Design review: an antibody Fv against an Asticcacaulis gene transfer agent family protein

A methionine in a short loop between helices marked the site on the target, a gene transfer agent family protein from Asticcacaulis. Around it lay a mix of alanines, larger hydrophobic residues and charged side chains.

Target sequence: MSASDTPLINKARGEVVACIGGKDLRLCVTLKALAELETHFDVTGFEALAAKLATMGAKDVWAVLKALVLDEIELPVLHISLAEAIEAIVAAFRAMNDD

Starting Fv: VH: QVQLVQSGAEVKKPGASVKVSCKASGYNFEAGVIHWVRQAPGQGLEWMGWIFPLAGVTNYAQKVQGRVTMTADTSTSTAYMDLRSLRSDDTAVYYCARNYLGVGLDVWGQGTTVTVSS VL: DIVMTQTPLSLSVTPGQPASISCKSSQSLLDRHGNTYFYWYLQKPGQPPQLLIYEVSNRASGVPDRFSGSGSGTDFTLKISRVEAEDVGIYYCMQEHGGTGTFGQGTKVEIK

Co-folded model of the target and the binder:
């Protein structure tokens, strides 16, 4: 993949690019993403959400990934491995904590 | 191949501290939860707590609350368990084990023997 | 803390015969989403524990089909349809409901 095909992202805001199902998508742990995750896990507040993320199963990975994707796109679930989804999620959370 | 490799045996006196390391490989360390479990000689398994590196959170068993600190270094994929104010009944084999995506503790370290004697 | 109580604490089995281990929790392990964080582990002599069953009834990778788990709520059972020599060890149930773990006391399985 050449650099000219990479989506523009704001790294200072914690945005990352991940190749997911053969597409370069933008991900970010936004306040909207956190709110969607709180709804999915039926918790309120980041501490409670973090505890739920510690116990999440494979079925939760898709909900987490979907919440983090900035692009308006249907995820091609049949072409996305669990490993690449996990790596994208980790990259987004890592970028959230970068200074 | 997923592996957890722990630091070597320790002999300590009462009142001292011990820090056991657990180096992970073969999976995305930040996405897995590292549990610490100990086993006193001739006894059963005792859960001590976990650390989730992705979210930076810990949860400790009540029995060791206040004496234990669990940390993780994501740059080296290494988890640590620091137990302070050691007593003779802290003599045990200490295991780290991972829980990855809710499938339970599917990979265990080899164990670290900590002996606390006066 | 959720207490996990195993019975029996010791079991002596003739090779090829079935074995059954019970584990009871002091409160229901079913969460409001229908998940039950209940597990079985085997610790063979001189080895770290190994996962046998996760989420009540799912066999971990590499675990023979002679092992089966069942139960719900507060009552759980591990069955070994035909005990073999390599099944000797201590079996532990474990729960992780609400994010805090506890193990049962262990059931020692021996061949007689």

All structures and binding outcomes here were predictions, with no experiment behind them. Binder residues are marked VH or VL and numbered sequentially along each chain; unmarked residues belong to the target. Each round was compared with the parent sequence, the best design at that point.

Round 1. Consider VH N28Y with VH V33W, both in CDR-H1: the pair was predicted to hurt binding badly. In the parent sequence, VH N28 rested against target I86 and V90, and VH V33 against A54. The variant could not be placed reliably. Tryptophan may have been too large beside A54, but the two changes were not separated.

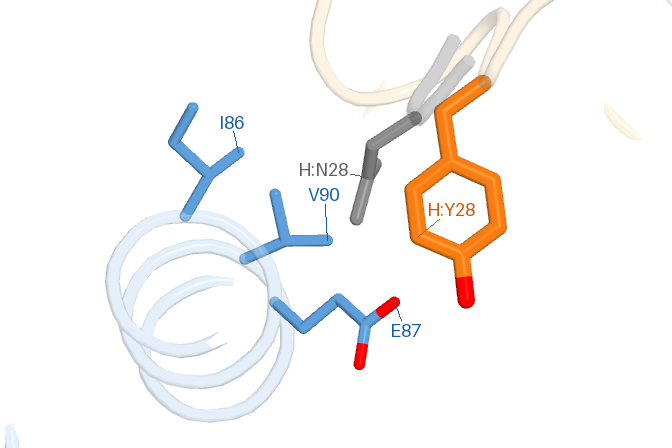
VH N28Y near target I86, E87 and V90, with the old side chain gray, the new one orange and target residues blue. Here and below, any dashes link polar atoms that lie close in one sampled model; the discussion ignores those that don't recur across predictions.

Round 2. The predicted interface for VH F52I was far worse than that of the parent sequence. This CDR-H2 phenylalanine had covered target L53 and A54, and no dependable complex emerged without it. A shorter, branched side chain probably could not replace a flat ring lying on the helix.

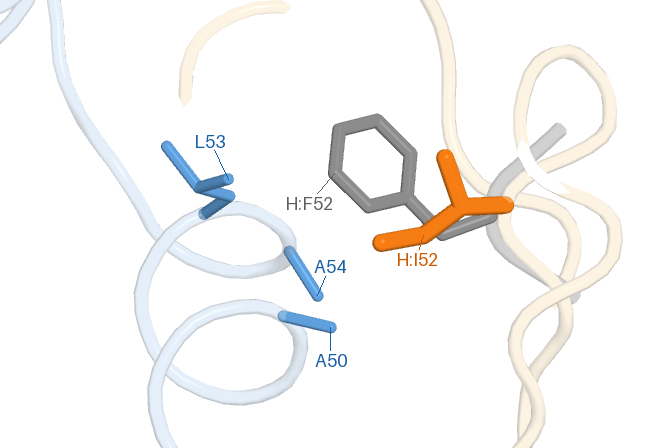
VH F52I beside target A50, L53 and A54.

Round 3. Modelled binding after VH L101E was worse than that of the parent sequence. The CDR-H3 leucine had met target L82 and I86, whereas the variant's placement was uncertain. Burying a carboxylate between hydrophobic side chains was the likely cost.

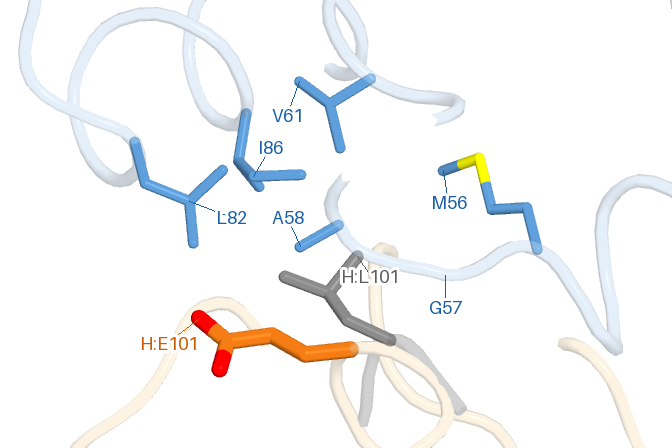
VH L101E laid onto the earlier design's pose, near target M56, L82 and I86.

Round 4. Calculations indicated that VH A31S, VH G102T and VL H33F together strongly disfavored complex formation. VH A31 had grazed target I86 and V90, VH G102 had made a backbone-to-backbone hydrogen bond with M56, and VL H33 had leaned on D42. No convincing arrangement remained. Threonine may have obstructed the close approach that glycine allowed, although any of the changes could have contributed.

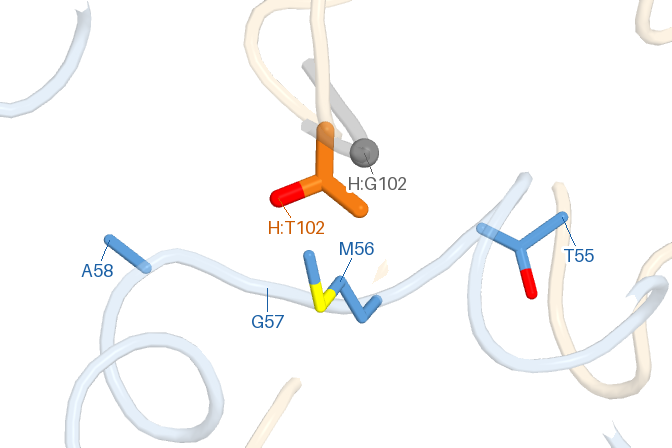
VH G102T beside target T55, M56, G57 and A58.

Round 5. The computed verdict on VH N28L with VH E30Y was that they seemed to hurt binding severely. VH N28 had contacted target I86 and V90, while VH E30 had touched V90 and formed a salt bridge with R94. Tyrosine could not keep that charge pair, but without a trustworthy structure the cause stayed open. The starting design remained the parent sequence.

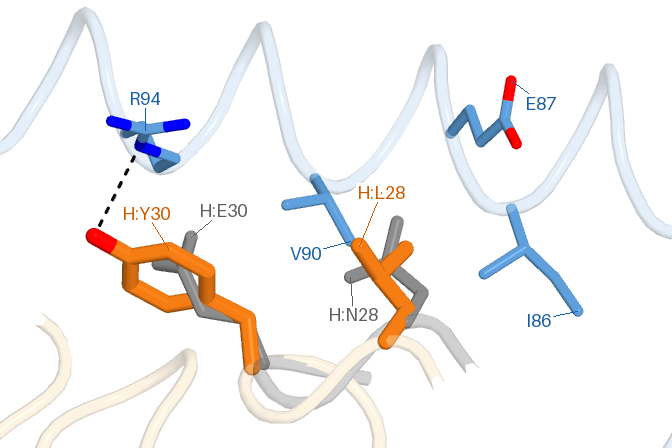
VH N28L and VH E30Y near target I86, V90 and R94.

Round 6. Take VH Y100M, in CDR-H3: it was predicted to help binding and was carried forward. Tyrosine had only brushed target I86, whereas methionine settled against it, perhaps because a flexible chain fitted the helix better than a rigid ring. The Fv also shifted. VH A31 gained contact with V90, VH W50 with T55 and VH L54 with R94, while VH E30 left V90, VH V57 left A50 and VH L101 left L82.

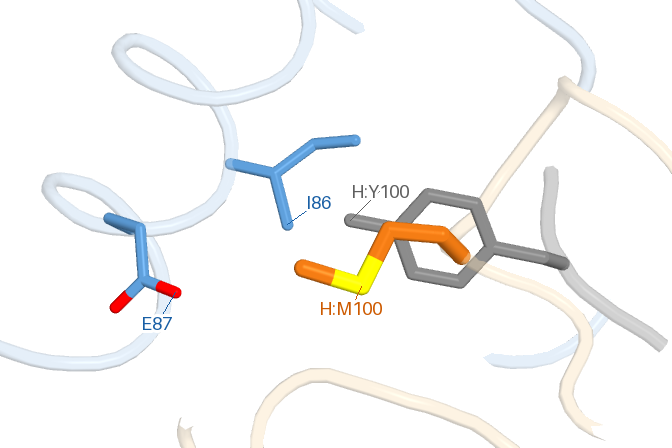
VH Y100M beside target I86 and E87.

Round 7. The modelled interface for VH W50N with VH F52I was far worse than that of the parent sequence. These CDR-H2 aromatics had covered one stretch of target helix, VH W50 over A51, A54 and T55, and VH F52 over L53 and A54. The variant found no reliable position, plausibly for lack of that broad nonpolar cover. VH F52I had already been damaging alone, so the tryptophan's share was unknown.

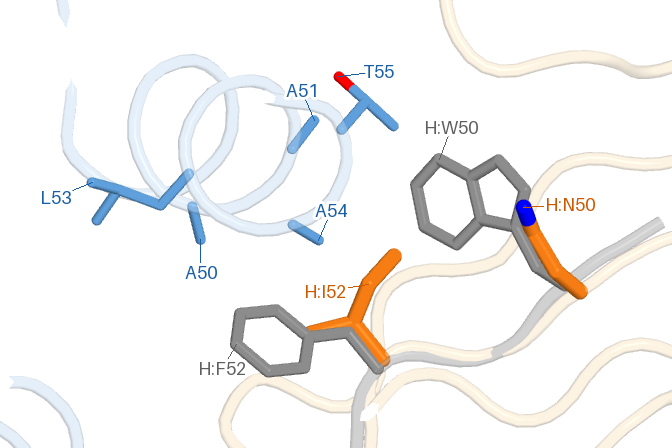
VH W50N and VH F52I near target A51, L53, A54 and T55.

Round 8. Predicted binding after VH M100Q with VH L101I was better than that of the parent sequence, and both changes were kept. Glutamine only skimmed target A83 and I86, where methionine had pressed on I86. Isoleucine retained the leucine's contacts with M56 and I86 but not A54, and VH A31 lost V90. These sparser contacts did not explain the gain.

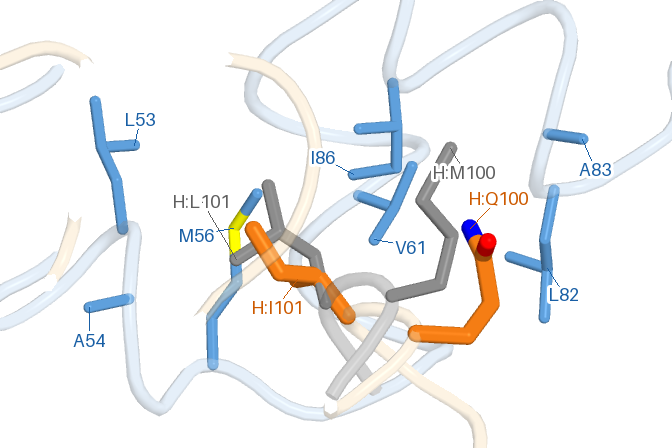
VH M100Q and VH L101I near target A54, M56, A83 and I86.

Round 9. Calculations indicated that VL H33Y, in CDR-L1, disfavored complex formation. Both side chains lay against target H40 and hydrogen-bonded to its backbone, but only histidine also bonded to D60. The compact imidazole, with its two nitrogens, probably suited this polar spot better. Renewed contact between VH A31 and V90 did not compensate.

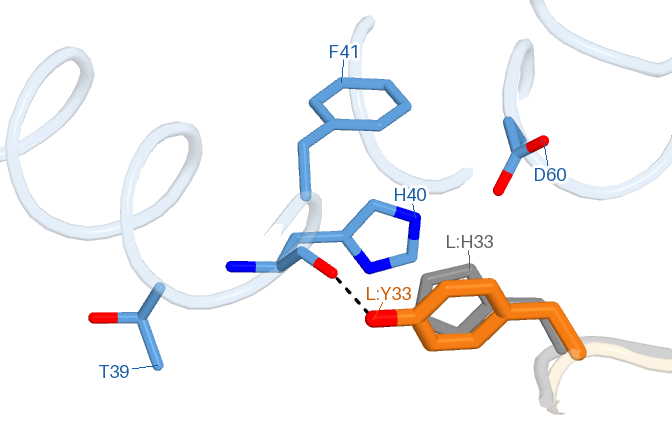
VL H33Y beside target H40, F41 and D60.

Round 10. VH N28Y alone seemed not to matter for predicted binding, and it was not kept. Asparagine had by now been hydrogen-bonded to target E87; tyrosine instead lay along V90 and R94 and bonded to N97. VH A31 gained V90, VH F52 gained A50 and VH Q100 closed onto I86. Against that, VH E30 lost its salt bridge to R94, and VH L54 left V90 and R94, so the trade apparently balanced. This tolerance cast suspicion on VH V33W in round 1, though the parent sequence differed.

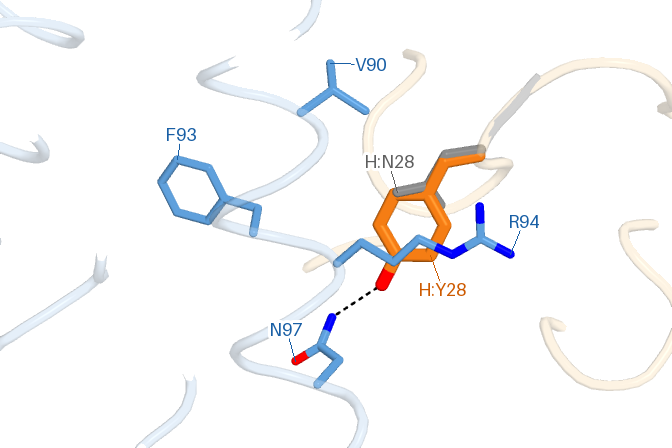
VH N28Y near target V90, R94 and N97, with the old binder laid onto the new pose.

Round 11. Consider VH N28R with VL G99Y: together they were predicted to hurt binding greatly. VH N28 had bonded to target E87, and VL G99, in CDR-L3, had sat just within reach of T55. The variant yielded no credible complex. There may have been no room for a ring in place of glycine, but the arginine could not be excluded as a cause.

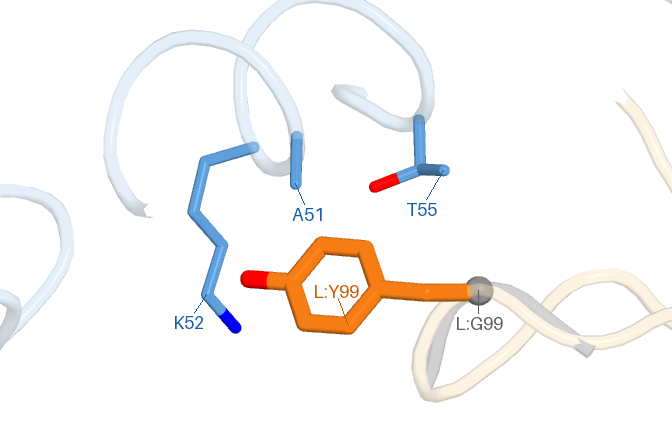
VL G99Y laid onto the earlier design's pose, near target A51, K52 and T55.

Round 12. The computed interface for VH V33Y with VH Q100L was far worse than that of the parent sequence. VH V33 had rested on target A54, and VH Q100 had lightly touched A83 and I86. The new contacts could not be read with confidence. As in round 1, an aromatic at VH position 33 accompanied a large loss, suggesting crowding without proving it.

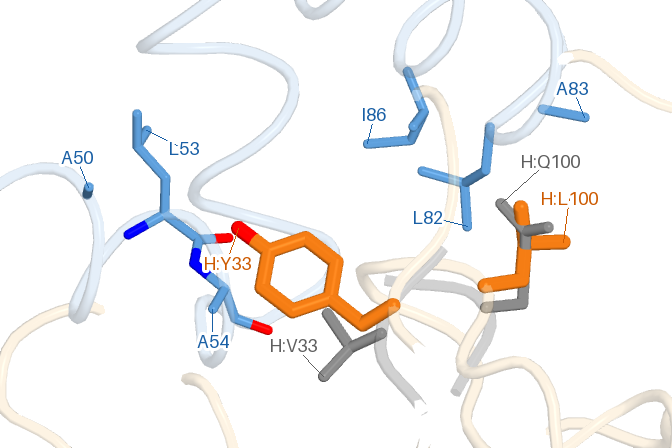
VH V33Y and VH Q100L near target L53, A54, A83 and I86.

Round 13. Expected binding after VH Q100Y was worse than that of the parent sequence. Tyrosine made fuller contact with target A83 and I86 than glutamine had, so contact alone did not explain the loss. Together with round 6, the result suggested that this position preferred a flexible, unbranched side chain to the ring.

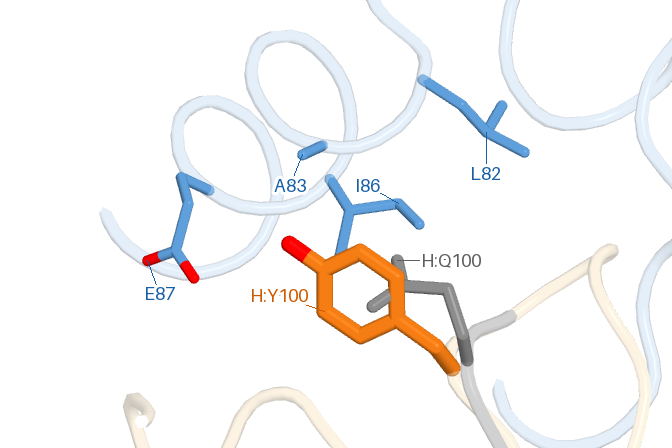
VH Q100Y beside target L82, A83, I86 and E87.

Round 14. Calculations indicated that VH I101L disfavored complex formation, so isoleucine stayed. Both isomers touched target M56 and I86, while at V90, VH A31 gained contact and VH L54 lost it. Isoleucine's branching may have suited this parent sequence better, but the contacts offered no clear reason.

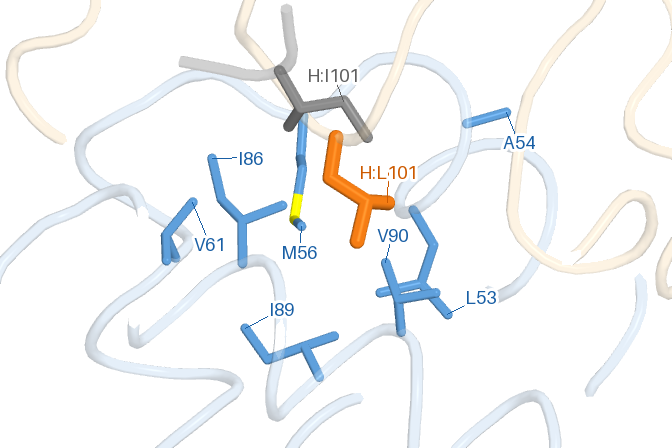
VH I101L among target M56, I86, I89 and V90.

Round 15. The computed verdict on VH N28Y, VH I101L and VL E96G was that together they seemed to help binding, and all were kept. VH Y28 again exchanged the bond to target E87 for contact with V90 and R94 and a bond to N97. VH L101 held M56 and met I89 instead of I86. In CDR-L3, VL E96 had grazed T55, whereas glycine made no lasting contact. VH A31 gained V90, VH F52 gained A50, VH L54 moved from V90 and R94 to F46, and VH E30 lost its salt bridge. Singly, the VH changes had been neutral and unfavorable, which pointed to VL E96G or its interplay with them. Removing the glutamate may have let the loops settle differently, but it was never tested alone.

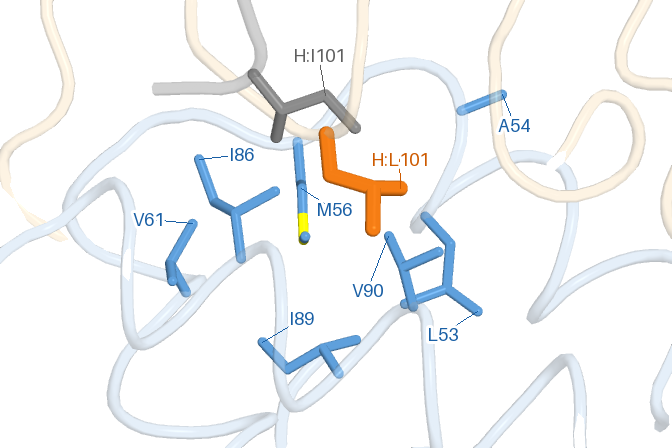
VH I101L among target L53, M56, I86 and I89.

The round 15 design was the best overall, with predicted binding far better than the start. Its net changes were VH N28Y, VH Y100Q and VL E96G.

Final Fv: VH: QVQLVQSGAEVKKPGASVKVSCKASGYYFEAGVIHWVRQAPGQGLEWMGWIFPLAGVTNYAQKVQGRVTMTADTSTSTAYMDLRSLRSDDTAVYYCARNQLGVGLDVWGQGTTVTVSS VL: DIVMTQTPLSLSVTPGQPASISCKSSQSLLDRHGNTYFYWYLQKPGQPPQLLIYEVSNRASGVPDRFSGSGSGTDFTLKISRVEAEDVGIYYCMQGHGGTGTFGQGTKVEIK

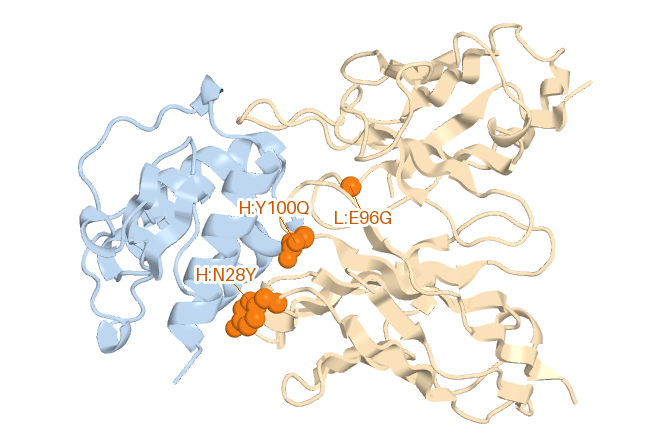
The final complex, with the target pale blue, the binder pale orange and side chains that differ from the start as orange spheres.

The predictions favored a hydrophobic center with polar edges. The aromatics VH W50 and VH F52 covered the target helix from A50 to T55, with the compact VH V33 beside A54; of these, only the phenylalanine was tested alone. Near target M56, VH position 101 called for an aliphatic side chain: isoleucine won the direct comparison, though leucine served in the best combination. At VH position 100, facing I86, methionine and glutamine each outperformed tyrosine.

At one edge, the models preferred histidine to tyrosine at VL position 33, linking target H40 and D60, while the untested VL N35, VL Y37 and VL E55 bonded to the backbone from G57 to K59. At the other, VH position 28 accepted asparagine or tyrosine, and the salt bridge to R94 appeared dispensable. Glycine at VL position 96 was favored as part of the final combination. The predictions argued against a negative charge at VH position 101 and against losing the VH F52 ring. Less certainly, because those changes came in groups, they also warned against added bulk at VH V33, VH G102 and VL G99.